# Mutating a helical minibinder against a pentatricopeptide repeat protein

The starting design is a 69-residue minibinder with three helices. It rests against a sequence from the pentatricopeptide repeat-containing protein At5g48910-like of Chenopodioideae.

Target: MYCKCGELESARKVFDKRPRRNLITWSAIMGGYGMHGNVDEVFFLFDTMLIAGVWPDEVMFTTILTACSHGGRVKEGEEYFEMMVEIFHIRPTKEHCSCMVDMLGRAGKIEEARGIIESMEMEPDACLWRAFLGACKIQGKSEITVRGKLWRLTD

Starting design: DIEEEFEEMFEEIEKSDDPRIRFIAFFLFRRVLRAYKKYMENDKDPELRKIFERAYELFIEFIEQYKRR

This is the structural model for those sequences.
């Protein structure tokens, strides 16, 4: 449930007063800050959650990667994605991969975006393909090979 | 020198057998350095100072929790 601006401040007060906070509580407050575009607060809350020993789940990583994508925080996004896969052993969902591809593509990091697509356990949808190939065209690529298929790009 | 102080702390963490501990420590450490650099590059902006200090406090808290084990 997303909060309006004034409700976010009230929700934060309640959150700060809780002696123990479970994953649902962390998800709600981080989602609120992400919705309002305060990406640095989302990072702070996520990092605080890790120190408290509360381990993130699939949805939490969706929240943080979405915030990274909207904020253009490429280095942080790549670090969180690596943490998700390598440390917490959470298999990337289509949504996780879409956040990464969109963010990397907008940053011109085509090879890294290709790597995400190559690693997907499911087929990219048309929206993801358009985003990726569009980023390739903007970077001046005339062609690119991904998932064993050659894409010829024009213009 | 903040980088020298953190090198001593990081060397101790690198001796850990737990890859999660090493990864989280390294992750938090990079967060502190990134925040400090940004703070210094922007005329020591008070708002960036707050971000740096928060990152520093989190890293120190994590190190202290690890040392108690």
């Amino acid at each position: 449930m997303y909060c309006k601006c004034g409700e976010l401040e009230s929700a934060r007060k309640v959150f700060d007063k809780r002696p123990r906070r479970n994953l649902i509580t962390w998800s709600a407050i981080m989602g609120g800050y992400g919705m309002h575009g305060n990406v640095d607060e989302v990072f702070f809350l996520f990092d605080t959650m890790l120190i408290a020993g509360v381990w993130p789940d699939e949805v939490m990583f969706t929240t943080i990667l979405t915030a990274c994508s909207h904020g253009g925080r490429v280095k942080e996004g790549e670090e969180y994605f690596e943490m998700m896969v390598e440390i917490f052993h959470i298999r990337p969902t289509k949504e996780h991969c879409s956040c990464m591809v969109d963010m990397l593509g907008r940053a011109g990091k085509i090879e890294e975006a290709r790597g995400i697509i190559e690693s997907m356990e499911m087929e990219p949808d048309a929206c993801l393909w358009r985003a990726f190939l569009g980023a390739c065209k903007i970077q001046g690529k005339s062609e690119i090979t991904v998932r064993g298929k050659l894409w010829r790009l024009t213009d | 020198d903040i980088e020298e102080e953190f090198e001593e702390m990081f060397e101790e963490i690198e001796k850990s057998d737990d890859p999660r501990i090493r990864f989280i420590a390294f992750f938090l450490f990079r967060r502190v350095l990134r925040a400090y650099k940004k703070y210094m590059e922007n005329d020591k902006d008070p708002e960036l100072r707050k971000i740096f200090e928060r990152a520093y406090e989190l890293f120190i808290e994590f190190i202290e929790q690890y040392k108690r084990r």

Binder helix 2 lays hydrophobic side chains against target I51, M83 and I87, and pairs arginines with target D47, E76 and E79. Helix 3 covers target F44, T48 and I51. All structures and outcomes here come from a prediction model, and none from a binding measurement.

Each mutant is compared with the baseline, the best design so far. Mutations are always in the binder and come in pairs, so their individual effects are inferred.

## F27->I + R54->V

Binder F27 lies against target D47, E79, Y80 and M83. Binder R54 touches target F44 and pairs with E41, but sits near the like charge of R12.

Predicted affinity falls, and the baseline stays. The mutant has no reliable placement on the target. Losing a broad ring or a salt bridge could each be responsible.

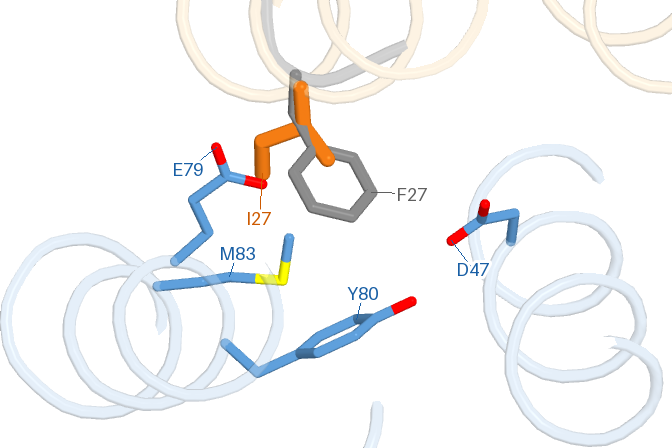
F27->I overlaid on the earlier design's pose near target D47, E79, Y80 and M83, with the old side chain gray, the new one orange and target residues blue. Here and below, any dashes link polar atoms that lie close in one sampled model; the text counts only contacts that most of the models share.

## I24->Y + R34->F

On helix 2, I24 touches target W55, while R34 forms salt bridges with target E76 and E79.

This mutant is a poorer predicted binder and is set aside. Its position on the target is uncertain, but phenylalanine is probably a poor substitute for a cation between two carboxylates.

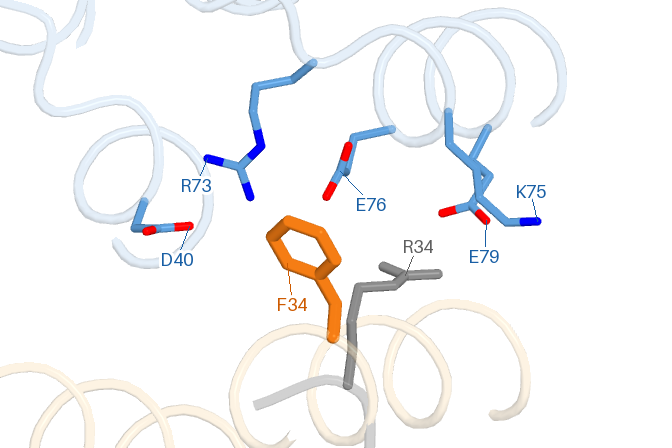
R34->F with target D40, R73, K75, E76 and E79.

## K38->R + R54->N

Binder K38, on helix 2, lies near the positive target R73. Binder R54 still sits between attraction to target E41 and repulsion from R12.

The modelled interface improves, and both mutations enter the baseline. R38 remains near R73 but gains a salt bridge with target D40. N54 keeps the F44 contact while shedding both charge interactions. Binder R34 also settles against target E76, and L58 against D47. The new ion pair and the relieved repulsion may both help.

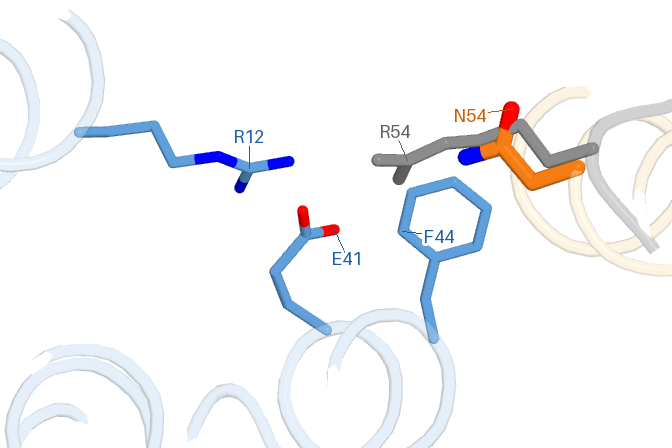
R54->N with target R12, E41 and F44.

## I24->P + R31->M

Binder I24 has no persistent contact in this baseline. Binder R31 rests on target F43, pairs with D47 and hydrogen-bonds to Y80.

Predicted affinity falls sharply, so neither mutation is kept. The model cannot place the binder confidently. Proline likely disrupts helix 2, and methionine cannot reproduce arginine's polar bonds.

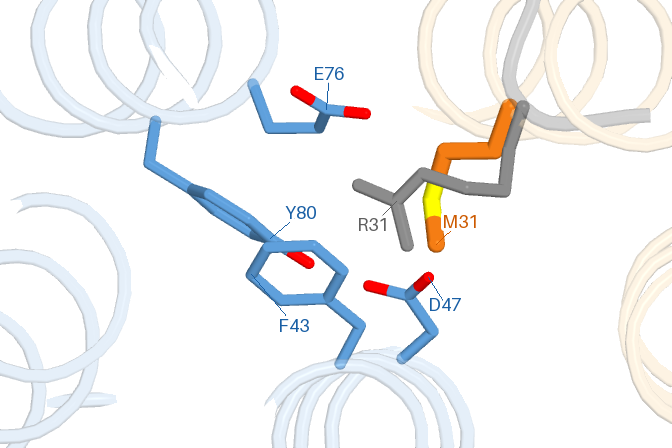
R31->M overlaid on the earlier pose, with target F43, D47, E76 and Y80.

## I24->Y + F62->V

Tyrosine again replaces I24, this time alongside a mutation of helix 3 residue F62, which lies against target I51.

The pair is predicted to weaken binding greatly and is dropped. No dependable pose emerges. Valine may cover the target's hydrophobic surface less well than a ring, though tyrosine could share the blame.

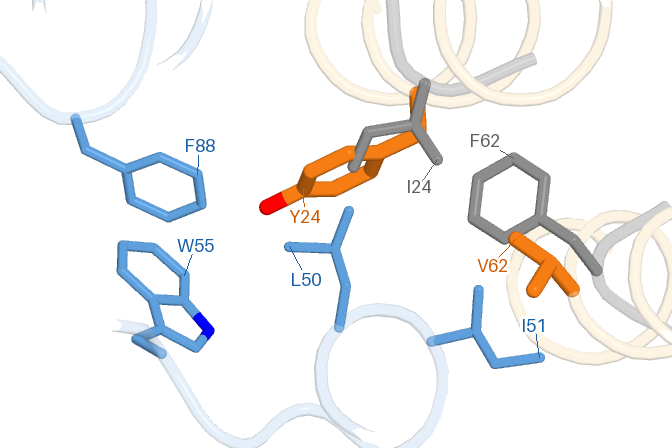
I24->Y + F62->V overlaid on the earlier pose, with target L50, I51, W55 and F88.

## R31->H + I51->K

Binder R31 engages target F43, D47 and Y80. The binder's own I51, on helix 3, touches target D40.

The modelled interface deteriorates severely, and the baseline stands. Lysine might seem suited to D40, but no convincing complex results. Histidine, short and mostly neutral, probably cannot take over the bonds of R31.

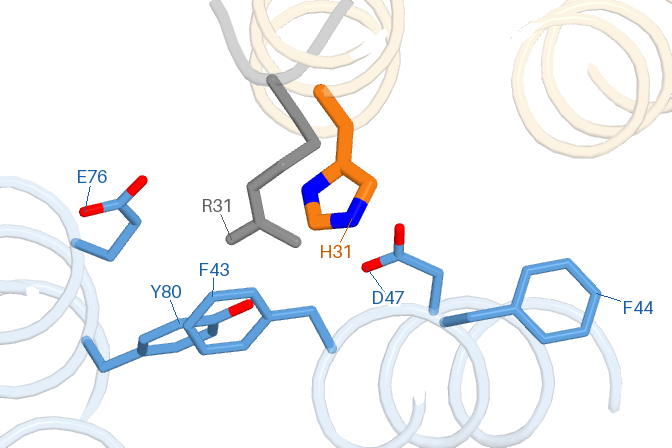
R31->H with target F43, F44, D47, E76 and Y80.

## R31->E + R34->E

These two binder arginines supply salt bridges to target D47, E76 and E79.

Reversing both charges is predicted to be strongly deleterious, and the arginines stay. The mutant finds no well-defined placement, as expected if carboxylates now face an acidic surface.

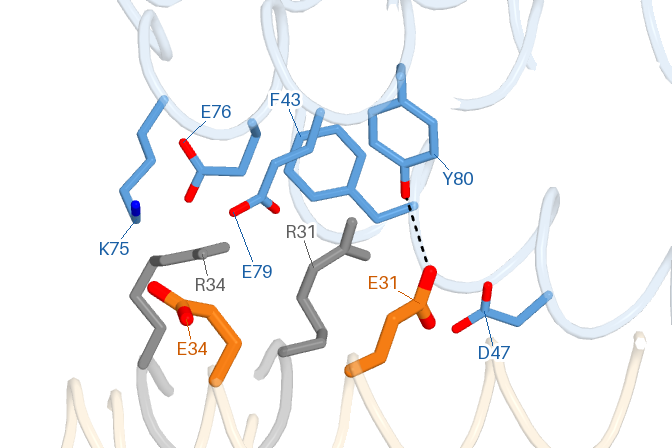
R31->E + R34->E with target F43, D47, K75, E76, E79 and Y80.

## F27->H + E57->G

Binder F27 touches target D47, E79, Y80 and M83, whereas E57 on helix 3 has no lasting contact.

Predicted affinity rises, and this mutant becomes the baseline. H27 stays against Y80 and M83 and hydrogen-bonds to D47; G57 makes no regular contact. Binder R30 gains packing against target E79, while F23 loses it with E82. A polar ring plausibly suits this partly acidic, partly hydrophobic site.

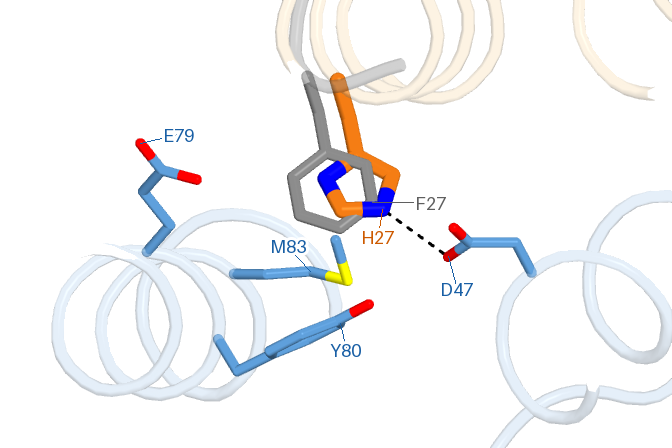
F27->H with target D47, E79, Y80 and M83.

## R30->Q + I51->T

Binder R30 lies along target E79 and forms a salt bridge with it. Binder I51 touches target D40.

The mutant is a poorer predicted binder and is discarded. T51 still meets D40, but Q30 loses its hold on the target, and binder H27 slips from target Y80. The missing salt bridge is the likeliest cause.

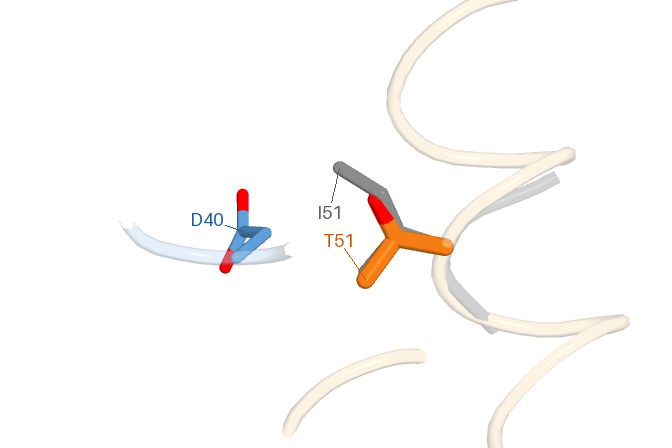
Binder I51->T with target D40.

## P19->Y + I24->F

Near the start of helix 2, P19 has no consistent contact, and I24 again touches target W55.

The pair is predicted to strengthen binding and is carried forward. Y19 meets target I87, and F24 lies against I87 and F88. Both rings appear to extend coverage of this hydrophobic patch. The earlier Y24 mutants fared differently, perhaps because of the hydroxyl or the accompanying mutations.

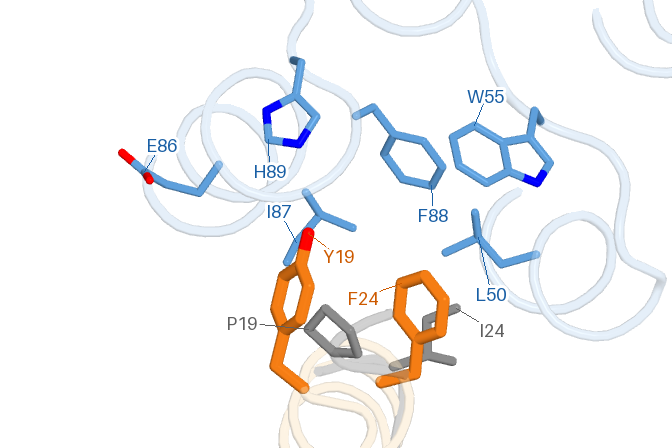
P19->Y + I24->F with target L50, W55, E86, I87, F88 and H89.

## F24->W + L58->V

Binder F24 touches target I87 and F88. On helix 3, L58 covers target F44, D47 and T48.

Predicted affinity falls, leaving the baseline unchanged. W24 adds target L50 and M83 to its contacts, while V58 trades T48 for I51. These contacts do not explain the decline, although valine's lower helix propensity might contribute.

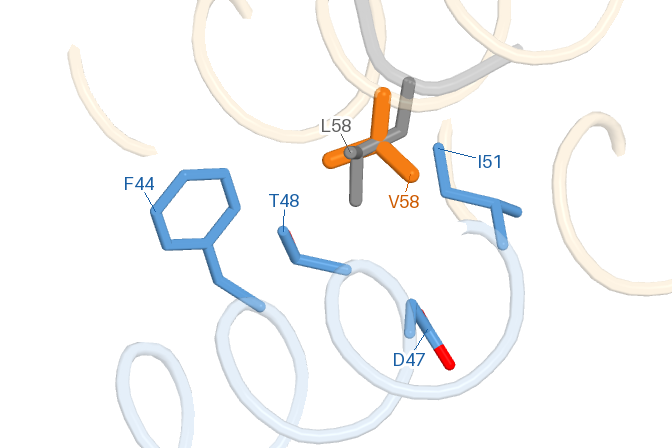
L58->V with target F44, D47, T48 and I51.

## R20->E + F62->V

Binder R20, early in helix 2, lies against target W55 and I87. Binder F62 covers target I51.

The modelled interface deteriorates greatly, and the mutant is rejected. E20 has no stable contact, V62 still touches I51, and binder F24 gains target L50. Valine at 62 has now appeared in two much poorer predicted binders, which casts suspicion on it, although the charge reversal may also matter.

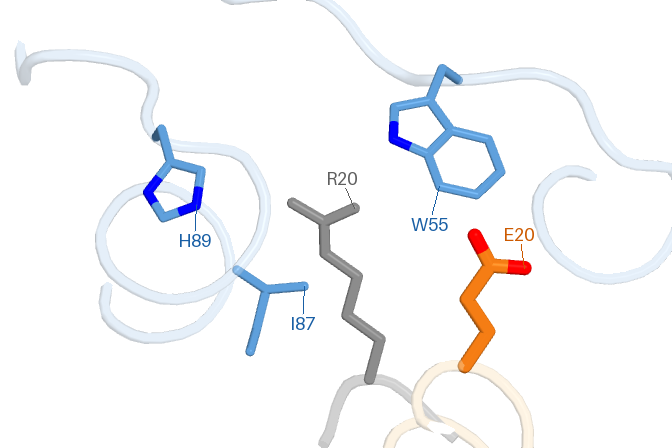
R20->E with target W55, I87 and H89.

## F6->L + R20->T

Binder F6, in helix 1, has no sustained target contact. R20 still rests on target W55 and I87.

These mutations are predicted to be beneficial and join the baseline. L6 stays off the interface and T20 only grazes I87, but binder F23 regains target E82 and F24 reaches M83. The contacts of R20 seem dispensable, and a small neutral residue may let the neighbouring rings settle closer.

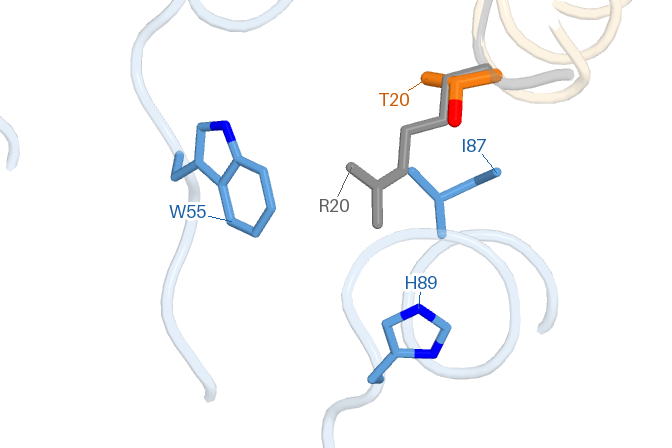
R20->T with target W55, I87 and H89.

## K50->R + F62->H

Both positions lie on helix 3, where K50 has no persistent contact and F62 meets target I51.

Predicted affinity falls steeply, so the baseline is retained. The binder's placement becomes uncertain. Because K50->R is conservative, the likelier cause is the polar histidine facing a hydrophobic target side chain.

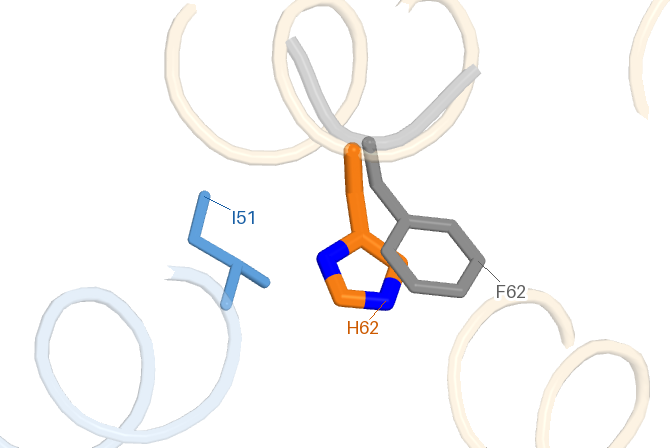
F62->H overlaid on the earlier pose, with target I51.

## F23->N + H27->K

Binder F23 spans target E82, M83 and I87. One turn along, H27 touches target D47, Y80 and M83 and hydrogen-bonds to D47.

This is a much poorer predicted binder and is not pursued. It has no trustworthy pose. Removing both rings probably strips the cover from M83, a loss that lysine's possible attraction to D47 does not offset.

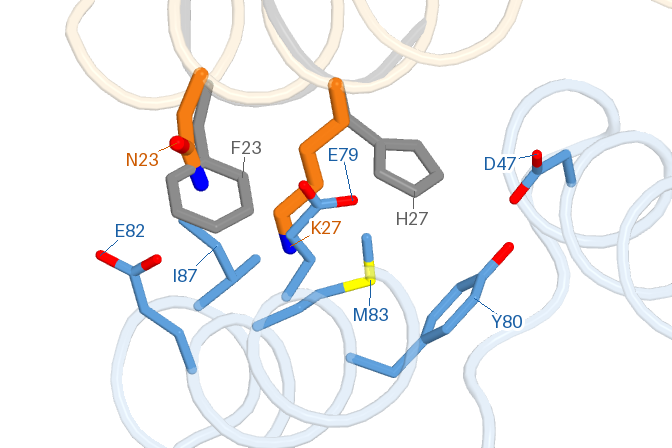
F23->N + H27->K overlaid on the earlier pose, with target D47, E79, Y80, E82, M83 and I87.

## V32->A + D45->S

Neither binder V32, in helix 2, nor D45, in a loop, makes steady contact with the target.

The pair is predicted to be roughly neutral, and the baseline stays. A32 and S45 also remain off the interface, which probably explains the tolerance.

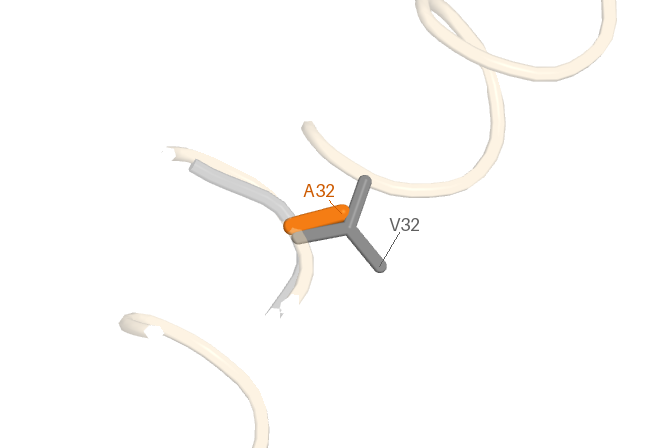
V32->A, with no target residue near enough to draw.

## The final design

The best design is the F6->L + R20->T mutant, which inherits K38->R + R54->N, F27->H + E57->G and P19->Y + I24->F. It is a far better predicted binder than the start, with a confidently modelled interface.

Final design: DIEEELEEMFEEIEKSDDYTIRFFAFHLFRRVLRAYKRYMENDKDPELRKIFENAYGLFIEFIEQYKRR

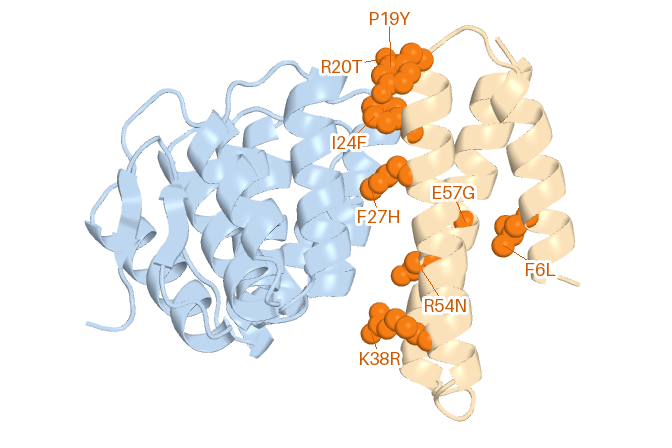
The final complex, with the target pale blue, the binder pale orange and side chains that differ from the start as orange spheres.

## What this target wants

The predictions favor a helix 2 that combines rings with positive charge. Binder Y19, F23 and F24 cover the hydrophobic patch of target M83, I87 and F88, with a small neutral residue at 20. H27 bridges packing and hydrogen bonding beside target D47 and Y80. Arginines at 30, 31, 34 and 38 meet target E79, D47, E76 and D40.

On helix 3, they favor neutral N54 beside target F44, L58 across F44, T48 and I51, and F62 over target I51.

With the caution that every mutation had a partner, the predictions argue against neutralizing or reversing the arginines at 30, 31 and 34, removing the rings at 23 and 27, placing proline within helix 2, or making position 62 smaller or polar.